# Substitutions in a minibinder against a MerR family transcriptional regulator

The target was a MerR family transcriptional regulator from Pseudomonadota.

Target sequence: MLEPSNNQELPPIPGKRYFTIGEVSDLCGVKSHVLRYWEQEFPNLKPMKRRGNRRYYQRQDVLLIRQIRSLLYEHGYTISGARQKLNGEEAEDDTSQSKQLIRQYITELEDILKLLKQ

Starting binder: GEEREILIEALEELVELLRMKGLNALKEEQAEKFLEAIEEDYEDDPERYKRMKKLFRKAHKAVKEKVEKALANQ

Computed backbone of the complex, before any changes:
């Protein structure tokens, strides 16, 4: 069971049955295009498309998205590892060295972003 | 300027992909799938999407080459 470590940060989920992608983005703190990308990567995340081609999520999808968010952003899993964890499997990770290299370049990019945003 | 803001957008997205995919983020197929998911957010400004994609691909290639070189030196 994986709850976000700072549950108090996310708003309460309303009692209604269906949510637009924008509402889910706000409720979960995840950008809409990231949600669209997760749909491709997480088989259990299957929004409804209704008349007018608009994407709708159910309450269970909102809960799943929060769980995915916690795995990726709070527990450090990649998508592959999070998928395995959600299926009850042992997650396979990159080697320690490759993890370190990726973290190094993320840090360098974040430093560049900080300078660009001054 | 506008070019700086587009670069910021591209780099933020590259950081997101690297966090989510680790080494698999370096595969061109994975980068292109992620860019496809982003395209809808630029629906009203396809020129800006094209410019963002170009910068994203340049930065992605640079990171890929550096990581591959570092691993080859082992």
């Amino acid at each position: 069971m994986l709850e976000p470590s700072n549950n108090q940060e996310l708003p309460p989920i309303p009692g209604k049955r269906y949510f637009t992608i924008g509402e889910v983005s706000d409720l979960c703190g995840v950008k809409s295009h990231v949600l669209r990308y997760w749909e491709q990567e997480f088989p259990n995340l299957k929004p409804m498309k209704r008349r007018g081609n608009r994407r709708y999520y159910q309450r269970q999808d909102v809960l799943l998205i929060r769980q995915i968010r916690s795995l990726l952003y709070e527990h450090g899993y990649t998508i592959s590892g999070a998928r395995q964890k959600l299926n009850g499997e042992e997650a396979e990770d990159d080697t320690s060295q490759s993890k370190q290299l990726i973290r190094q370049y993320i840090t360098e990019l974040e430093d560049i972003l900080k300078l660009l945003k001054q | 300027g506008e070019e700086r803001e587009i670069l910021i957008e591209a780099l933020e997205e590259l950081v997101e992909l690297l966090r989510m995919k680790g080494l698999n983020a370096l595969k061109e197929e994975q980068a292109e799938k992620f860019l496809e998911a982003i395209e809808e957010d630029y629906e009203d400004d396809p020129e800006r999407y094209k410019r963002m994609k170009k910068l994203f691909r340049k930065a992605h290639k640079a990171v890929k080459e550096k990581v591959e070189k570092a691993l080859a030196n082992q």

Every structure and every effect on binding described here was predicted by computation, and none was measured.

## The middle of the binder's first helix

The first mutant was M20I. The binder's Met20 lay against target Tyr37 and Ile79, and its backbone hydrogen-bonded to that of Ile79. What happened to predicted binding was that it went down. Ile20 kept both neighbours and added target Val34, but the backbone bond disappeared, and binder Glu16 no longer rested on target Tyr73. A side chain branched close to the backbone may have obstructed the approach that flexible methionine allowed.

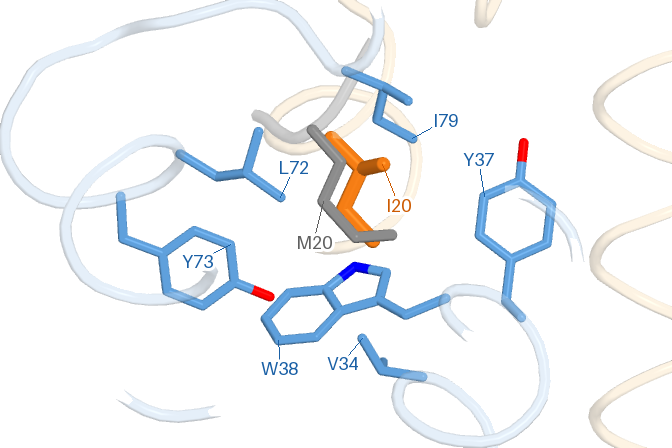
M20I among target Val34, Tyr37, Tyr73 and Ile79, with the old side chain in gray, the new one in orange and target residues in blue. Here and below, any dashes link polar atoms that lie close in one sampled model; the text follows the consensus of the predictions, so the two can differ.

E16L/L17P replaced a glutamate that touched target Val34 and hydrogen-bonded to Tyr73, along with a leucine that grazed target Tyr37. The pair seemed to diminish modelled affinity. Leu16 only brushed target His33 and Val34, while Pro17 settled against Tyr37. Leucine cannot replace the hydrogen bond, and proline tends to disrupt helices, so either could have been responsible.

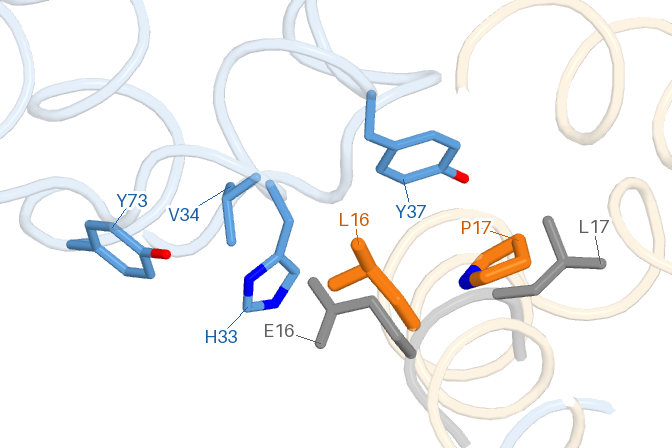
E16L/L17P beside target His33, Val34, Tyr37 and Tyr73.

L14V shortened a side chain that rested on target Leu109. Modelled in complex with the target, this variant was seemingly a much weaker binder. Val14 still touched Leu109, so the contacts did not explain the size of the loss. Valine's smaller volume and lower helix propensity are possible causes.

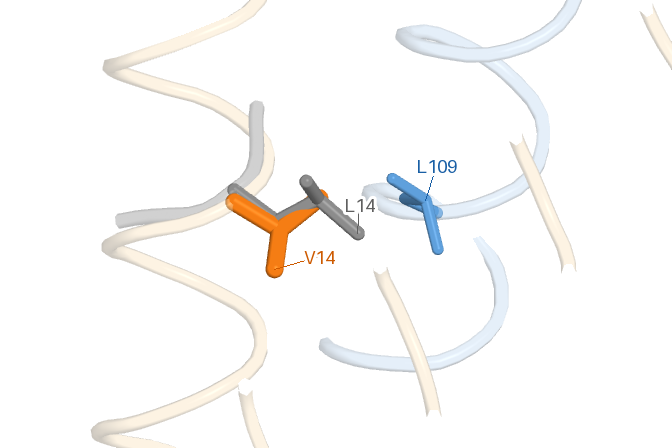
L14V next to target Leu109.

## The end of the first helix and its loop

K21F/L23Y changed a lysine that touched target Ile79 and formed a salt bridge with Glu41, and a loop leucine that lay on target Ser98 and Ile102. The computed binding call was essentially no change. Phe21 met target Tyr37 and Ile79, while Tyr23 kept Ser98 and made a backbone hydrogen bond to target Asp94. New packing may have offset the loss of the salt bridges from binder Lys21 and Lys33 to target Glu41.

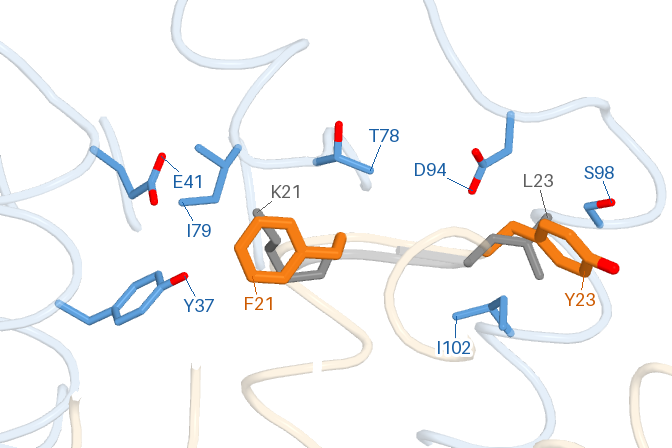
K21F/L23Y with target Tyr37, Glu41, Ile79, Asp94, Ser98 and Ile102.

G22W put a large ring on a loop glycine that had scarcely reached target Thr78 and Ile102. The variant's predicted grip was neither appreciably tighter nor looser. Trp22 lay against both residues as well as target Lys99 and Arg103, while binder Glu16 lost its packing with target Tyr73. Covering more surface here apparently brought no net benefit.

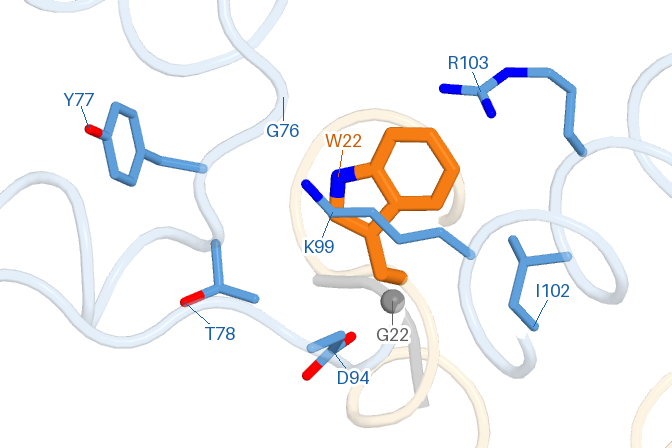
G22W near target Thr78, Lys99, Ile102 and Arg103.

## Polar positions on the first and second helices

E16W/D41Q removed two of the binder's acids: Glu16, which met target Val34 and Tyr73, and Asp41, which hydrogen-bonded to target His33 and paired with Arg36. The prediction was that, should these substitutions be made, recognition would deteriorate. Neither new residue held a stable contact, and binder Phe34 came away from target Tyr37. The missing polar bonds probably mattered, though the cost could not be divided between the two sites.

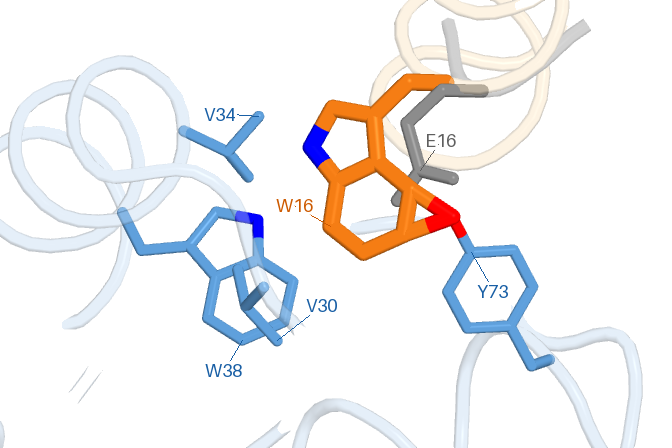
E16W with target Val30, Val34, Trp38 and Tyr73.

E12Q/Q30S was also made on the starting design. Binder Glu12 had rested on target Leu113 and formed a salt bridge with Lys117, while binder Gln30 had only skimmed target Tyr37 and Glu41. Predicted binding went up sharply, and this mutant became the incumbent. Gln12 kept Leu113 without the salt bridge, and Ser30 hardly reached Tyr37. Elsewhere, binder Leu17 closed onto target Tyr37 and binder Ala37 onto target Arg36. The gain may have come from better seating of both helices, but neither substitution was tested alone.

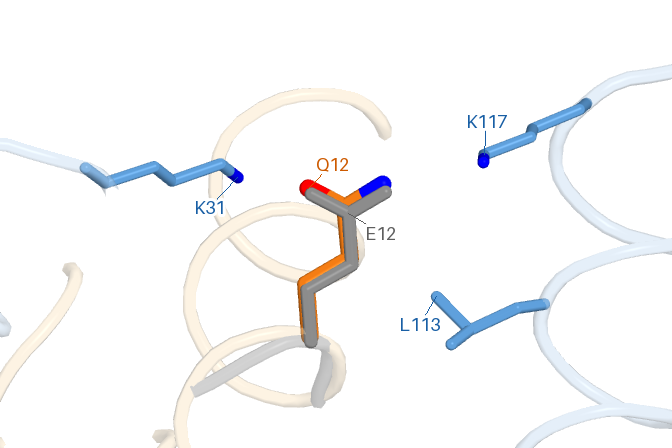
E12Q beside target Lys31, Leu113 and Lys117.

## The loop with the second and third helices

L23E/D41Y was built on that incumbent, in which Leu23 touched target Ser98 and Ile102 and made a backbone hydrogen bond to Asp94. Binder Asp41 still held target His33 and Arg36. The pair seemed to diminish predicted affinity greatly. The binder shifted on the target, with Glu23 hydrogen-bonding to target Ser96 and Ser98, and Tyr41 meeting target Tyr18, Met48 and Arg50. Exchanging a short acid for a bulky ring may have released an anchor, although the loop change could have contributed.

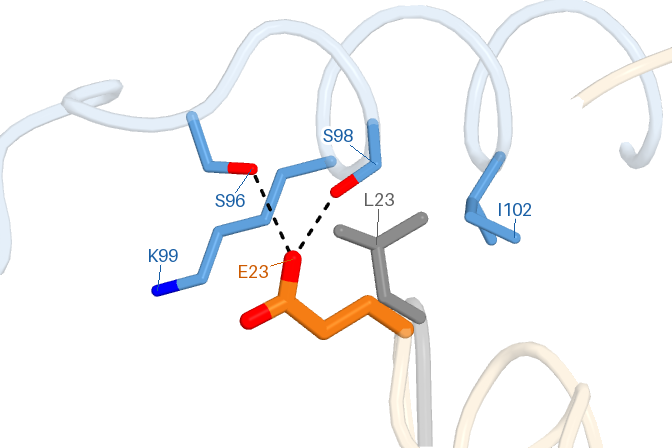
L23E near target Ser96, Ser98, Lys99 and Ile102, with the old binder laid onto the new pose.

L23Y/A37L changed the same loop leucine and a second-helix alanine that sat against target Arg36 and Tyr37. In the modelled complex, this variant looked a far weaker binder. Tyr23 retained only target Ser98. Leu37 kept a backbone hydrogen bond to target Arg36 but leaned on Tyr37 and Gln40. Binder Leu17 left target Tyr37, and binder Met20 lost its backbone bond to target Ile79. Since L23Y had been tolerated in another pairing, crowding by Leu37 was the likelier, though unproven, cause.

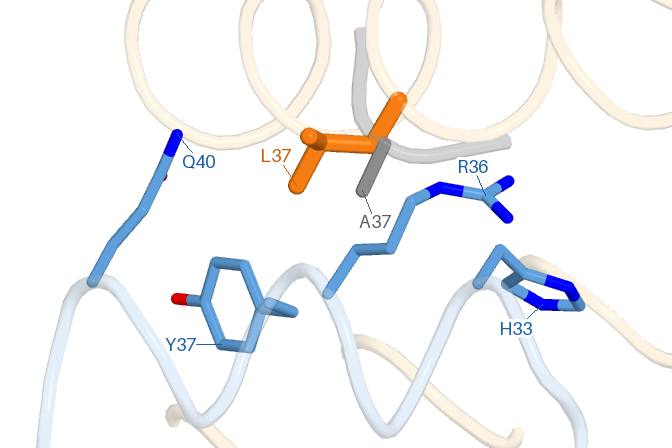
A37L among target His33, Arg36, Tyr37 and Gln40.

L23P/K66E replaced the leucine beside target Asp94, Ser98 and Ile102, and a third-helix lysine lying on target Tyr105. The predicted binding call was no real change. Pro23 touched target Ser98, Lys99 and Ile102, and Glu66 stayed on Tyr105. That ring may have needed only the aliphatic stretch that lysine and glutamate share.

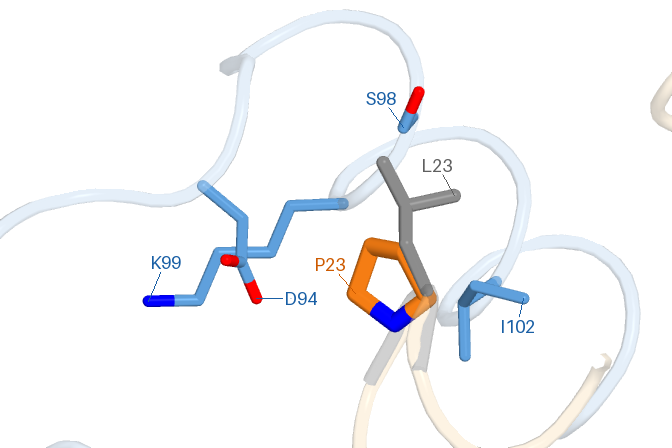
L23P with target Asp94, Ser98, Lys99 and Ile102.

D41L altered only the binder aspartate bonded to target His33 and Arg36. The variant's computed grip was much looser than the incumbent's. Leu41 touched His33 but made neither polar bond, and binder Leu17, Lys21 and Phe34 each lost packing. Leucine resembles aspartate in shape, so this result suggested that the carboxylate itself helped hold the binder in place.

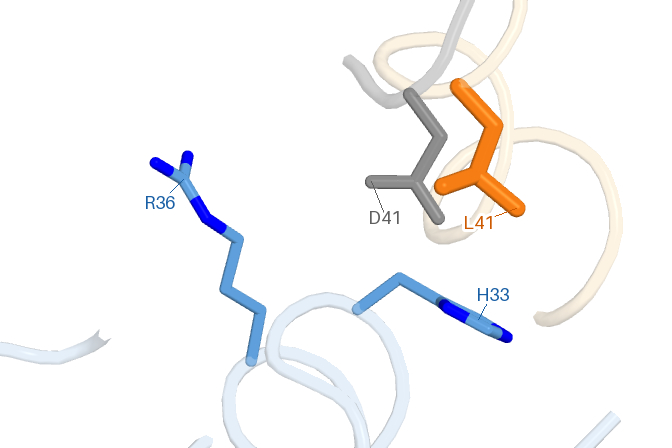
D41L beside target His33 and Arg36.

## Where the first helix meets the loop

K21E reversed the charge of the lysine that touched target Ile79 and paired with Glu41. Should this substitution be made, the prediction ran, recognition would improve, and it joined E12Q/Q30S in the incumbent. Glu21 kept Ile79 and both lay against and hydrogen-bonded to target Tyr37. Engaging the tyrosine apparently outweighed giving up a salt bridge and placing an acid near target Glu41.

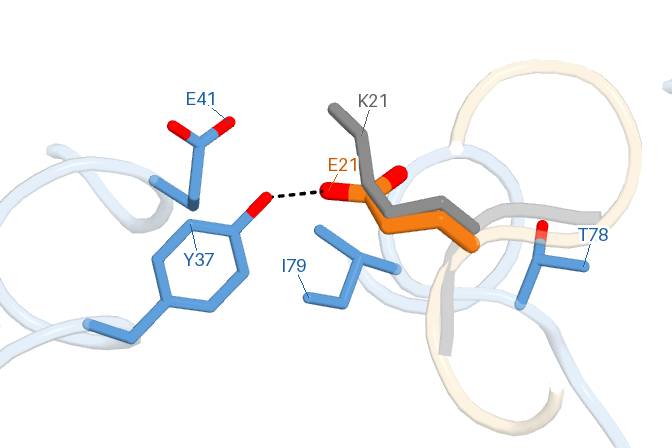
K21E with target Tyr37, Glu41, Thr78 and Ile79.

L23K replaced a leucine that now rested on target Asp94, Ser98 and Ile102. Predicted binding more or less stayed put. Lys23 preserved only the backbone hydrogen bond to Asp94, which suggested that side-chain packing at this loop position contributed little.

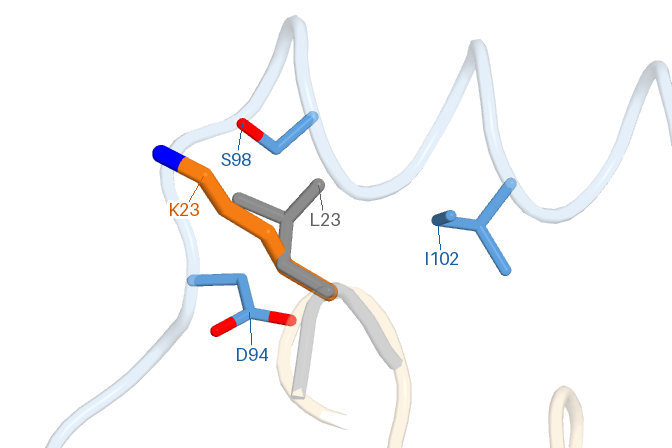
L23K near target Asp94, Ser98 and Ile102.

N24T changed the neighbouring asparagine, which just grazed target Ser80. It seemed to leave computed affinity intact. Thr24 made no lasting contact with the target, and there had probably been little to lose.

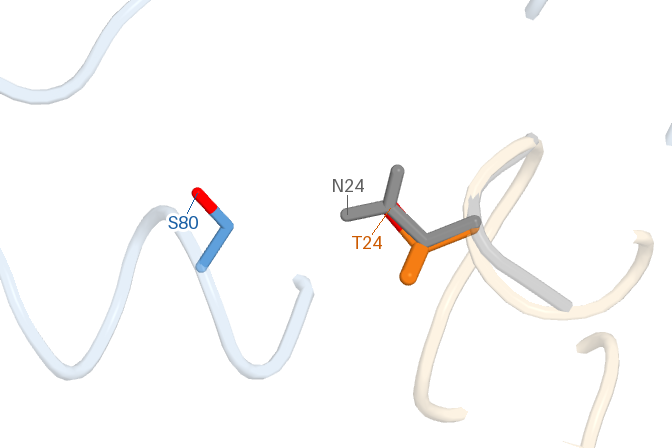
N24T beside target Ser80.

E21Q neutralised the glutamate that hydrogen-bonded to target Tyr37 and touched both it and Ile79. Modelled with the target, the variant was seemingly no different as a binder, so Glu21 stayed. Gln21 kept the hydrogen bond and the Ile79 contact, shedding both the packing on Tyr37 and the repulsion from target Glu41. The hydrogen bond appeared to matter more than the charge.

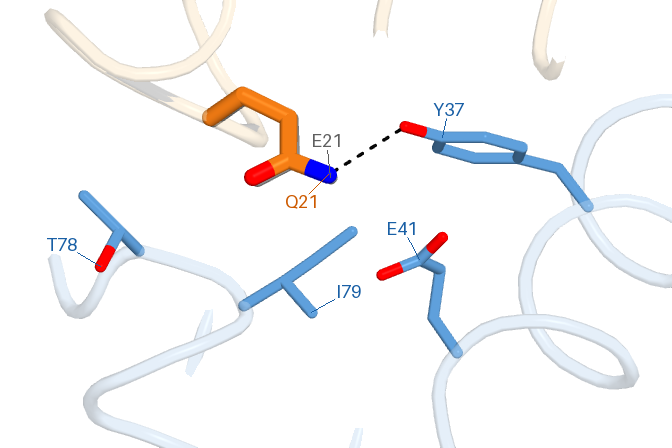
E21Q among target Tyr37, Glu41, Thr78 and Ile79.

## Around target His33 and Tyr37

E16D/F34Y shortened the glutamate bonded to target Tyr73 and added a hydroxyl to the ring lying on target His33 and Tyr37. The computed binding call was a large loss. Asp16 gave up Tyr73 for a salt bridge with target Lys31, which binder Glu13 also engaged. Tyr34 kept its neighbours and added a hydrogen bond to His33. Aspartate may have been too short to reach Tyr73, or the hydroxyl may have been costly to bury.

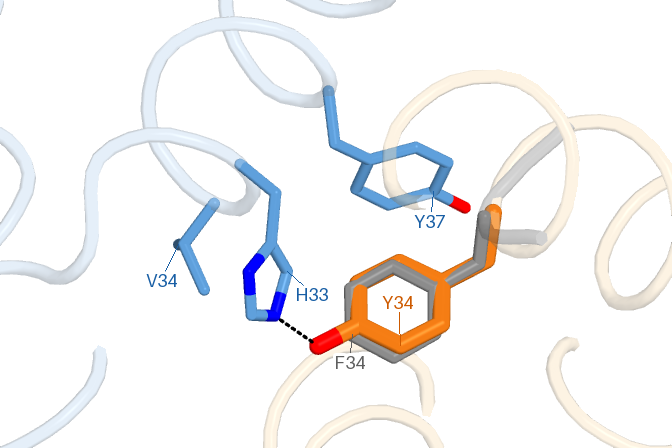
F34Y with target His33, Val34 and Tyr37.

E13H/E21Q replaced two glutamates, the first hydrogen-bonded to target His33 and the second to target Tyr37. The predicted grip was about as tight as before. His13 touched His33 without the bond, and Gln21 again held Tyr37 and Ile79. Binder Glu16 switched from target Tyr73 to Lys31 and His33, perhaps compensating, so its bond to Tyr73 did not seem indispensable.

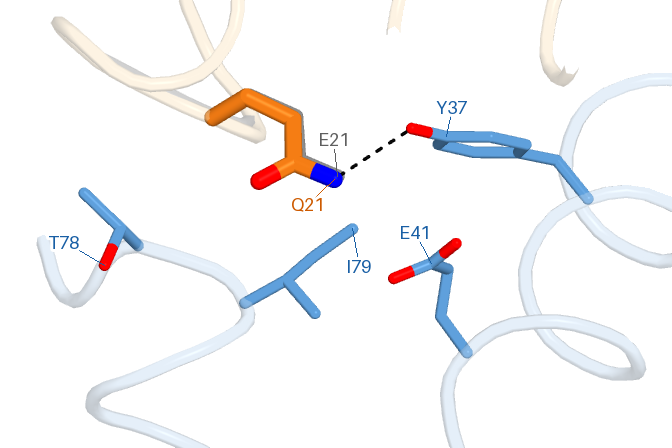
E21Q beside target Tyr37, Glu41, Thr78 and Ile79.

E21F exchanged the glutamate engaging target Tyr37 and Ile79 for an aromatic ring. With this substitution, recognition was expected to deteriorate severely. Phe21 touched Tyr37 but lost the hydrogen bond and Ile79, while binder Leu17 and Ala37 lost their packing on target Tyr37 and Arg36 respectively. Phenylalanine had been tolerated in K21F/L23Y, possibly because the starting design had neither that hydrogen bond nor that packing to lose.

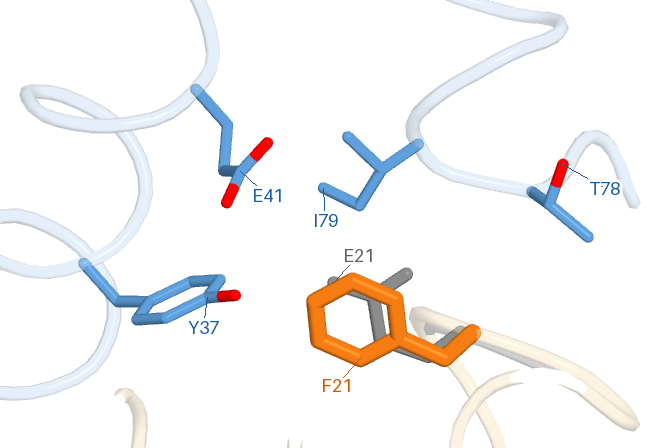
E21F with target Tyr37, Glu41, Thr78 and Ile79.

## The whole interface

The best design was E12Q/K21E/Q30S, with a confidently modelled interface and far better predicted binding than the start.

Final binder: GEEREILIEALQELVELLRMEGLNALKEESAEKFLEAIEEDYEDDPERYKRMKKLFRKAHKAVKEKVEKALANQ

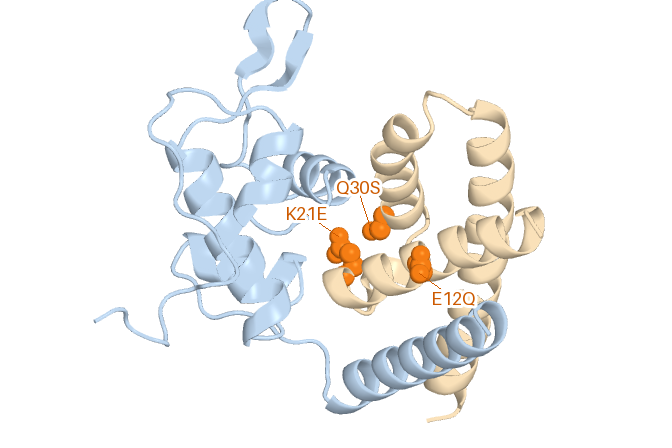
The final complex, with the target in pale blue, the binder in pale orange and the E12Q/K21E/Q30S side chains as orange spheres.

The predictions favored a binder that covered two target surfaces. Along the target helix from Leu101 to Leu116, the contact was mostly hydrophobic, supplied by binder Leu7, Ile8, Leu11, Leu14, Val15 and Leu18, with Val63, Val67, Ala70 and Leu71 from the third helix. Of these, only position 14 was varied, and leucine was strongly preferred to valine.

Around target His33, Arg36, Tyr37 and Ile79, the predictions favored specific polar partners amid the packing. On the binder, that meant aspartate at 41, methionine over isoleucine at 20, and glutamate or glutamine at 21 to hydrogen-bond with target Tyr37. Binder Gln12 and Ser30 were favored as a pair. Keeping binder Glu16, Phe34 and the small Ala37, and avoiding proline at 17, also looked prudent, although that evidence came only from double mutants.

Binder loop positions 22 to 24 accepted several quite different side chains without a predicted gain. The clearest things to avoid were valine at 14 and a hydrophobic replacement for the hydrogen-bonding residue at 21 or 41.